The target is a bacterial DUSAM domain-containing protein. Its binding site is a mostly helical surface of mixed nonpolar and charged side chains, met by two helices of a 63-residue minibinder.

Target sequence: MNEQHDWDKVREWEKRLDQDQVLAPDVTDLIRRVARDVAIPEEEAQRAVGTPIAATMLLREMSRRIREGSRRLMRAISEANRRKEAGDAAGARKILEEVLAAEIVPLYRQHVEAELSYLE

Starting binder sequence: SKEELKRQVRLEYRRKAMALLAELDKVDKAGTEDAPDKEGAIFSKFWQASEEKDKLIAEVEAL

Predicted starting complex, target first:
Amino acid sequence: MNEQHDWDKVREWEKRLDQDQVLAPDVTDLIRRVARDVAIPEEEAQRAVGTPIAATMLLREMSRRIREGSRRLMRAISEANRRKEAGDAAGARKILEEVLAAEIVPLYRQHVEAELSYLE
Amino acid sequence: SKEELKRQVRLEYRRKAMALLAELDKVDKAGTEDAPDKEGAIFSKFWQASEEKDKLIAEVEAL
């Protein structure tokens, strides 16, 4: 299986300095898909793919959201597990509920909802 | 039973997630030049494990 995840592809593009191909159709399709993943409005993504500079800036912002959200989620899960192991299920639930209340990215929300269900 | 199988899938995912967080802490403390690449690989493995967990849960439900 040679399939690479869309978020990995965005990370690869963030590291590149070559803007000649950032408006290629496969890259602009990638931008539109990932924008939905990280809660960037479709209109904003459409404007960004109109120029190489804007597309590059959006790729960087999307990569930032992915990294920041992933780190936040992993730390919350770890802390909730520590509280649960110490016998503080209510504290674990509160941590996850606070993350869910602030989170707008659908994939991260779904993940936290699953973790909450596991506490029951 | 289905519930026990799902529980084992969740436990294995949790073990993987905790190990990845420990690796992330090490990368943060080391502060090397390649830290962004190492962080990216860790996040990729985390989401991959999450997707595998969801697939396995769905397969168990279908039994």
């Amino acid at each position: 299986m040679n399939e690479q995840h869309d978020w990995d592809k965005v990370r690869e593009w963030e590291k590149r300095l070559d803007q000649d191909q950032v408006l290629a159709p496969d890259v602009t399709d990638l931008i539109r898909r990932v924008a939905r993943d990280v809660a960037i409005p479709e209109e904003e993504a459409q404007r960004a793919v109109g120029t190489p500079i804007a597309a590059t800036m959006l790729l960087r912002e999307m990569s930032r959201r992915i990294r920041e959200g992933s780190r936040r989620l992993m730390r919350a899960i770890s802390e909730a597990n520590r509280r649960k192991e110490a016998g503080d299920a209510a504290g674990a639930r509160k941590i996850l509920e606070e993350v869910l209340a602030a989170e707008i990215v659908p994939l991260y929300r779904q993940h936290v909802e699953a973790e909450l269900s596991y506490l029951e | 039973s289905k519930e026990e199988l799902k529980r084992q899938v969740r436990l294995e995912y949790r073990r993987k997630a905790m190990a990845l967080l420990a690796e992330l802490d090490k990368v943060d403390k080391a502060g090397t030049e390649d830290a962004p690449d190492k962080e990216g690989a860790i996040f990729s493995k985390f989401w991959q494990a999450s997707e595998e967990k969801d697939k396995l849960i769905a397969e168990v439900e279908a039994l």

All structures here are computed models, and the binding outcomes are predicted from them rather than measured. Each mutant is compared with the incumbent, the best design so far, beginning with the starting binder.

How does proline in place of the binder's Asp37 affect recognition of the target? Predicted recognition suffers. This aspartate, in the second helix, forms a salt bridge with target Lys15. Proline has no charge and tends to disrupt helices, and either could matter, but the mutant yields no reliable pose to inspect.

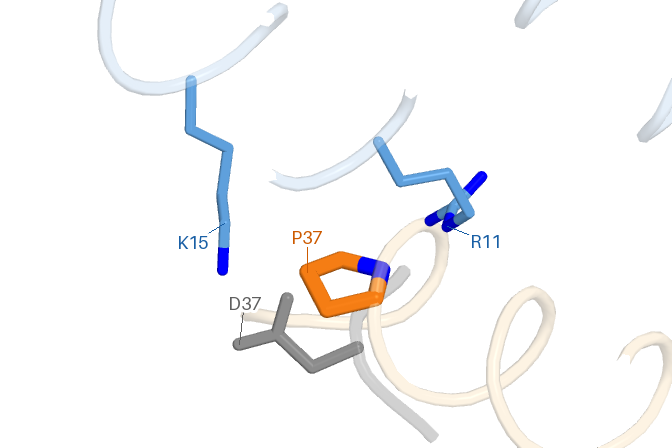
Proline (orange) in place of binder Asp37 (grey), with target Arg11 and Lys15 in blue. These views use one predicted model apiece and draw its polar contacts as dashes; the description keeps to bonds found in a majority of the models.

Does the mutant with tryptophan in place of Phe46 show enhanced affinity? No, predicted affinity is comparable, and the incumbent stays. Phe46, in the second helix, rests against target Leu73, Met74 and His111. Tryptophan keeps the first two and trades His111 for Ser70, suggesting that another aromatic ring can do much the same job.

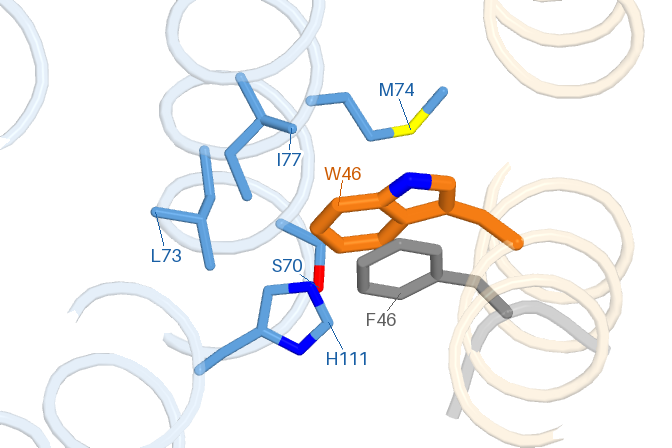
Tryptophan in place of Phe46, with target Ser70, Leu73, Met74, Ile77 and His111.

What is the binding outcome of glutamine in place of Tyr13? Modelled binding is essentially unchanged, so tyrosine remains. Its hydrogen bond from the first helix to target His111 dwindles to a glancing contact with glutamine, which suggests the bond contributes little.

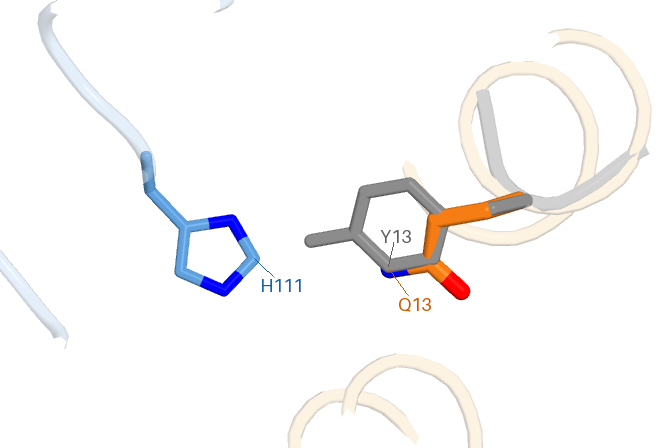
Glutamine in place of Tyr13 near target His111, with the old binder laid onto the new pose.

Does leucine in place of Ala41 improve or worsen binding? Neither; the prediction is neutral, and alanine stays. Neither side chain makes lasting contact with the target from this second-helix position. Binder Trp47 loses touch with target Leu107, at no evident cost.

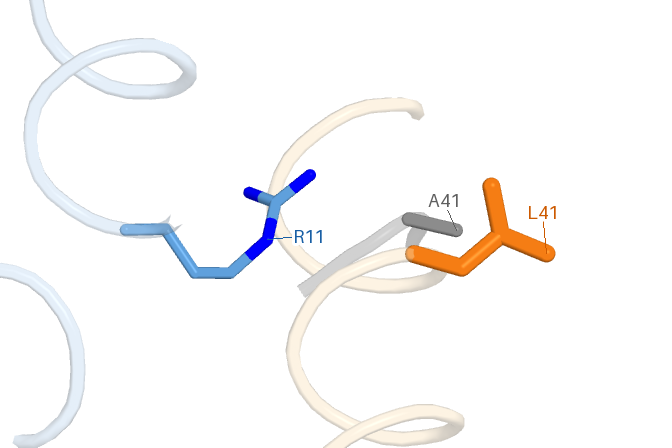
Leucine in place of Ala41, with target Arg11.

What does arginine in place of Phe46 do to recognition? Recognition is predicted to suffer. The mutant has no dependable pose, but a charged group is probably ill suited to the nonpolar surface of target Leu73 and Met74 that the ring covers.

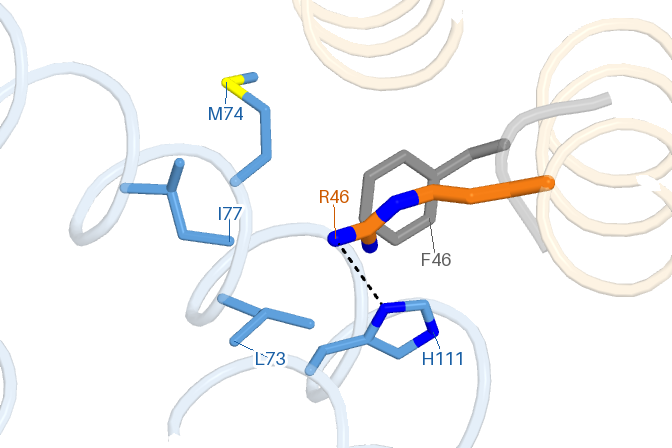
Arginine in place of Phe46, with target Leu73, Met74, Ile77 and His111.

Is affinity enhanced with leucine in place of Phe46? No, computed affinity is diminished, and again the binder's placement is uncertain. Leucine is nonpolar, so that property alone seems insufficient. Together, the changes here suggest that a broad aromatic face fits best against target Leu73 and Met74.

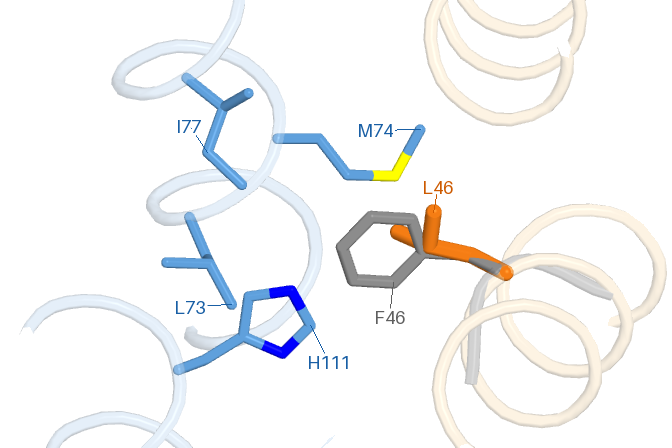
Leucine in place of Phe46, laid onto the earlier design's pose, with target Leu73, Met74, Ile77 and His111.

How would you characterise binding with lysine in place of Trp47? Predicted binding is greatly improved, and this mutant becomes the incumbent. From the second helix, tryptophan lies against target Trp7, Leu73, Leu107, Tyr108 and His111 and hydrogen-bonds to Ser70. Lysine still touches Trp7 and Leu107, but also reaches target His5 and forms a salt bridge with the target's own Asp37.

The binder shifts, bringing its Met18 onto target Ile77 and Glu115 and its Leu21 onto target Leu73. Some contacts go, including the salt bridge from binder Asp28 to target Arg75. The gain plausibly reflects both the new charge pair and the reseated first helix.

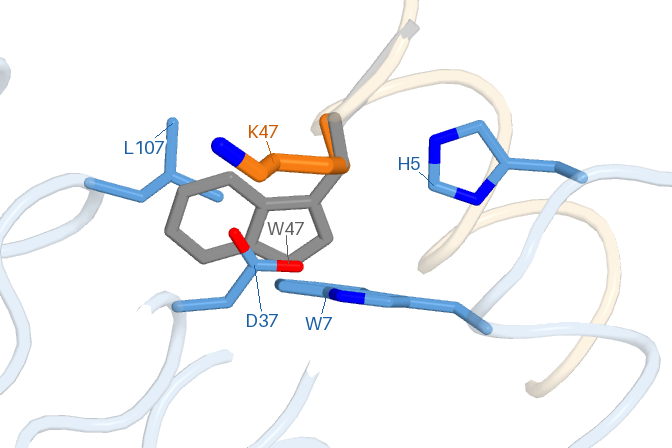
Lysine in place of Trp47, with target His5, Trp7, Asp37 and Leu107 and the old binder laid onto the new pose.

With Lys47 carried forward, how does alanine in place of Gly40 affect recognition? It looks essentially the same in the prediction, and glycine stays. This second-helix glycine hydrogen-bonds through its backbone to target Arg11, whereas alanine leans against that residue. That exchange and some rearranged first-helix packing seem to make no net difference.

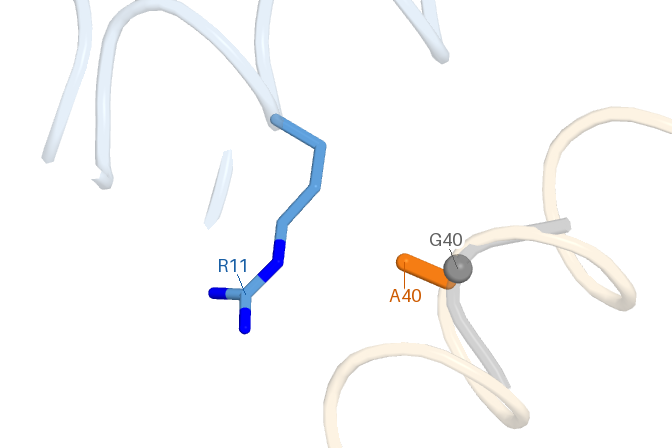
Alanine in place of Gly40, with target Arg11.

Does threonine in place of Ser44 enhance affinity over the incumbent? No, expected affinity is comparable, and serine is kept. Both side chains touch target His5 and hydrogen-bond to target Asp8 from the second helix, so their shared hydroxyl group may be what counts.

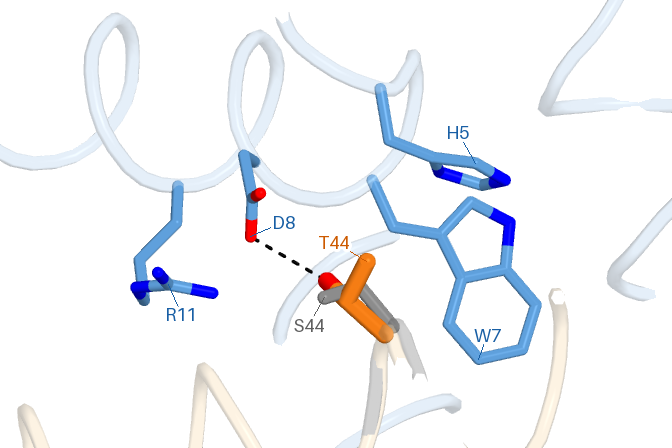
Threonine in place of Ser44, with target His5, Trp7, Asp8 and Arg11.

What becomes of binding with glutamine in place of Asp28? Modelled binding is impaired. In the incumbent, this first-helix aspartate only grazes target Arg71 and Met74. Glutamine lies against target Arg67 and Arg71 and hydrogen-bonds to Ser70 and the backbone of Arg67. However, the binder moves: its Met18 leaves target Glu115, and its Leu24 and Asp25 leave target Met74. Those losses, perhaps with the removal of a negative charge near the arginines, seem to outweigh the new bonds.

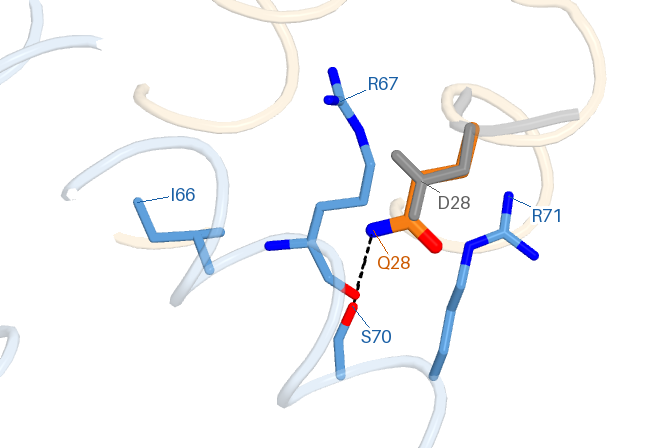
Glutamine in place of Asp28, with target Ile66, Arg67, Ser70 and Arg71 and the old binder laid onto the new pose.

Can you tell me whether phenylalanine in place of Arg10 improves or worsens binding? It is predicted to worsen it. Arg10, in the first helix, just brushes target Tyr118, while the ring settles against Ala114, Glu115 and Tyr118. This apparently comes at the expense of packing further along the helix, as binder Met18 loses target Ile77 and Glu115, and binder Leu21 loses target Leu73.

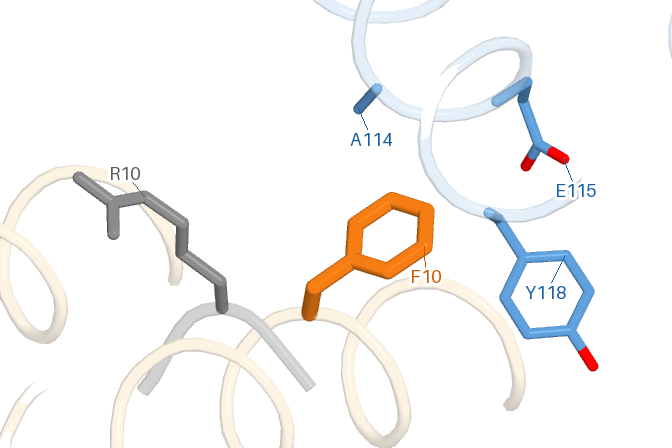
Phenylalanine in place of Arg10, with target Ala114, Glu115 and Tyr118.

Could you help me understand how phenylalanine in place of the binder's Leu11 affects recognition? Computed recognition suffers. Either side chain at this first-helix position scarcely reaches target Tyr118, and binder Ser44 gains a hydrogen bond to the backbone of target Asp8. The contacts do not explain the decline.

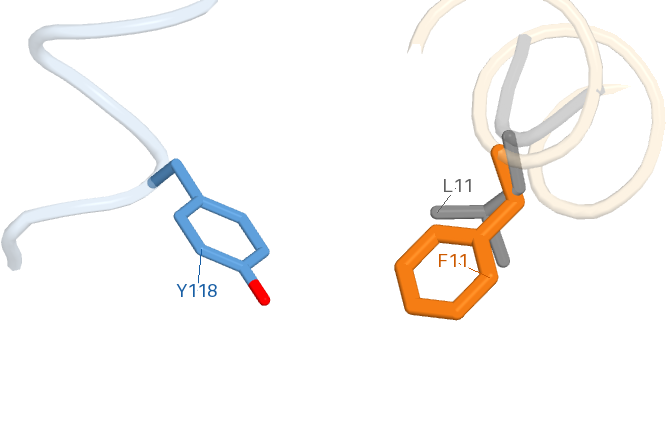
Phenylalanine in place of binder Leu11, with target Tyr118.

Does the mutant with glutamine in place of Glu51 show enhanced affinity? No, predicted affinity is diminished. Glu51, in the second helix, sits near the like charge of target Asp37, but also touches and hydrogen-bonds to target His5. Glutamine removes the repulsion yet holds no stable contact, and the binder shifts, losing first-helix packing on target Met74 and Glu115. The link to His5 may help keep the binder in position.

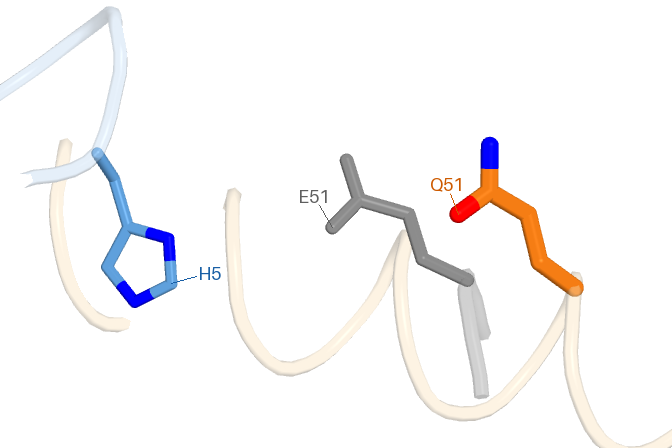
Glutamine in place of Glu51, with target His5.

What is the outcome of lysine in place of the binder's Asp37? Binding is predicted to be impaired. Lysine rests against target Arg11, but the salt bridge to target Lys15 gives way to two neighbouring positive charges. The pose shifts, again shedding contacts with target Met74 and Glu115. Since proline also fares worse, the negative charge here probably matters.

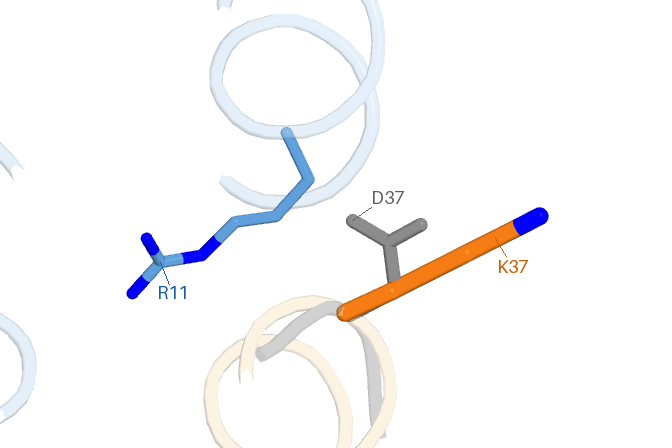
Lysine in place of binder Asp37, with target Arg11 and the old binder laid onto the new pose.

Does leucine in place of Ser44 improve or worsen binding? It worsens predicted binding greatly. Leucine still touches target His5 but loses the hydrogen bond to target Asp8. The binder moves, and the salt bridge from its Glu39 to target Arg71 breaks. Given that threonine is tolerated, this position appears to need a small side chain with a hydroxyl.

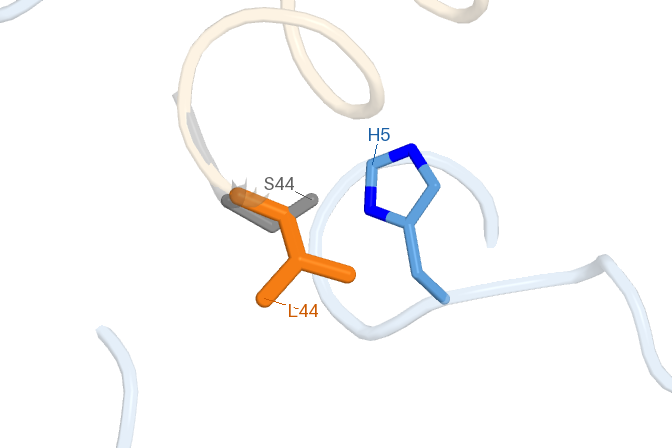
Leucine in place of Ser44, with target His5 and the old binder laid onto the new pose.

How well is the target recognised with histidine in place of Arg14? Modelled recognition suffers badly. From the first helix, arginine forms a salt bridge with target Glu115 and lies against Tyr118. Histidine, shorter and mostly uncharged, hydrogen-bonds to Glu115 but reproduces neither interaction. In the shifted pose, binder Met18 and Leu21 also lose their hold on target Ile77 and Leu73, which probably adds to the cost.

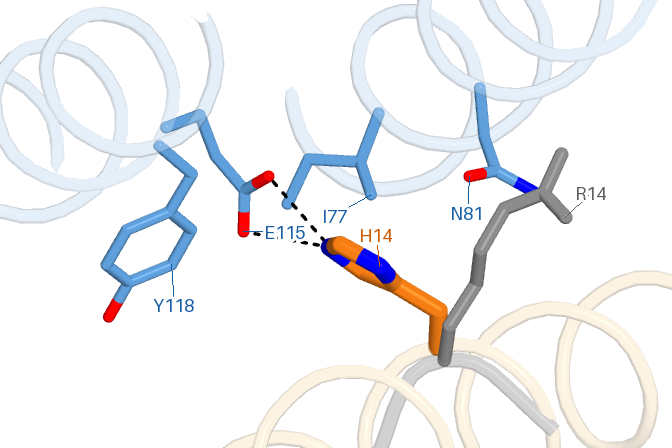
Histidine in place of Arg14, with target Ile77, Asn81, Glu115 and Tyr118 and the old binder laid onto the new pose.

Does glutamate in place of Asp25 enhance affinity? Yes, predicted affinity is enhanced, and Glu25 joins Lys47 in the new incumbent. This first-helix residue keeps its contact with target Met74 and adds a hydrogen bond to target Ser78, while binder Leu21 picks up target Ile77. The extra methylene likely gives the same acidic group the reach it needs.

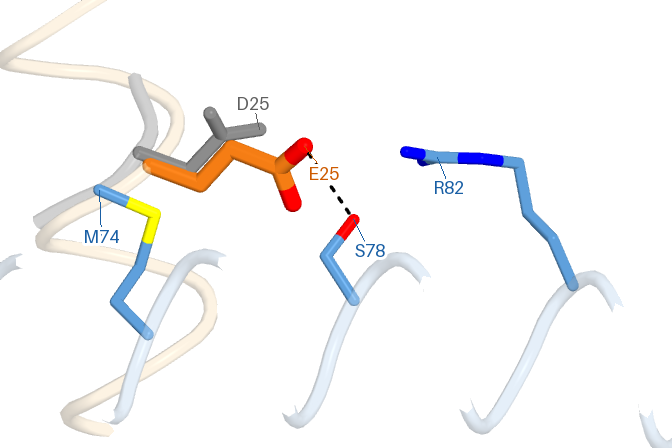
Glutamate in place of Asp25, with target Met74, Ser78 and Arg82.

How would you characterise binding with methionine in place of Arg14? Computed binding is severely impaired. Methionine avoids arginine's like-charge encounter with target Lys84, but gives up target Glu115 and Tyr118 for Ile77 and Asn81. The pose shifts, and binder Met18 and Leu21 again lose packing. As with histidine, the missing salt bridge to Glu115 is a likely cause.

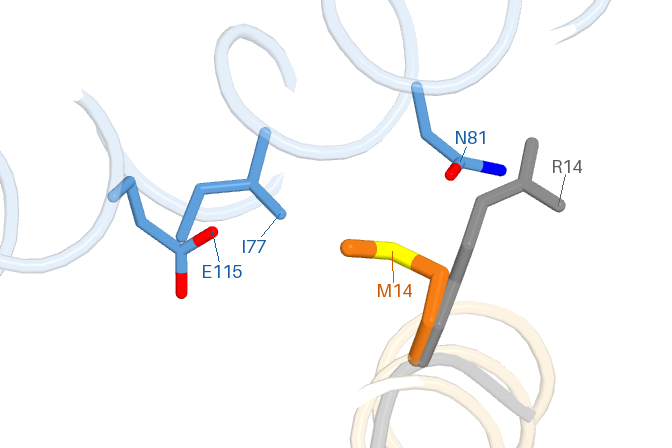
Methionine in place of Arg14, with target Ile77, Asn81 and Glu115 and the old binder laid onto the new pose.

Can you tell me whether valine in place of Phe43 improves or worsens binding? It improves predicted binding, and the change is kept. Phenylalanine, in the second helix, lies against target Ile66, Arg67 and Ser70, whereas valine meets Trp7 and Ser70. Binder Met18 gains target His111 and binder Asp28 forms a salt bridge with target Arg71, though binder Leu21 and Ser44 give up some packing. The smaller side chain may let its neighbours settle more favourably.

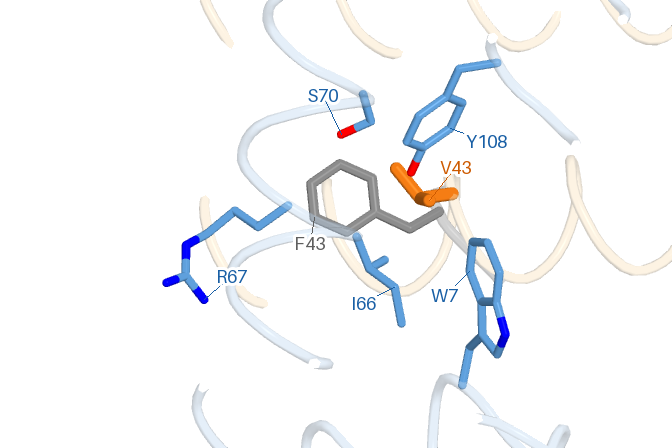
Valine in place of Phe43, with target Trp7, Ile66, Arg67, Ser70 and Tyr108.

The best design overall has glutamate in place of Asp25, valine in place of Phe43 and lysine in place of Trp47. It is predicted to bind far better than the starting binder, with a confidently modelled interface.

Its sequence is: SKEELKRQVRLEYRRKAMALLAELEKVDKAGTEDAPDKEGAIVSKFKQASEEKDKLIAEVEAL

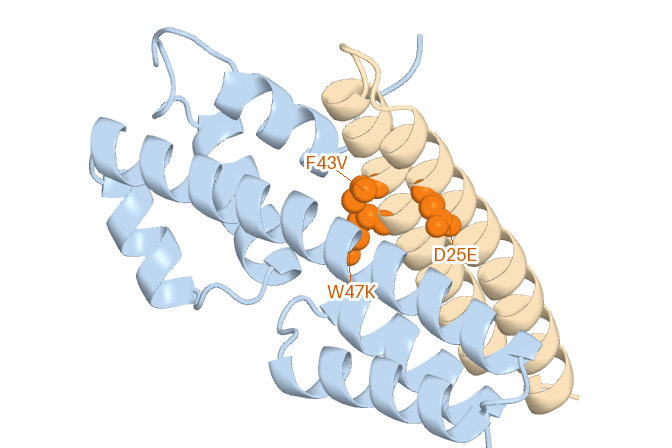
The whole final complex, with the target pale blue, the binder pale orange and the side chains that differ from the start as orange spheres.

What, then, does this target want from a binder? On the first helix, the predictions favour arginine at position 14, long and charged enough to pair with target Glu115 while resting on Tyr118. The binder's nonpolar Met18, Leu21 and Leu24 cover the patch around target Leu73, Met74, Ile77 and His111. Glutamate at 25 reaches target Ser78, and aspartate at 28 pairs with target Arg71.

On the second helix, they favour complementary charges: lysine at 47 for target Asp37, and aspartate at 37 for target Lys15. They also favour compact valine at 43, serine or threonine at 44 for target Asp8, and glutamate at 51 for target His5. Position 46 appears to want an aromatic ring, though it is varied only in the starting design.

The predictions argue against removing the charges at 14, 28, 37 or 51, putting leucine at 44, or placing phenylalanine at 10 or 11. They also warn against extra contacts at one position that come with lost packing along the middle of the first helix.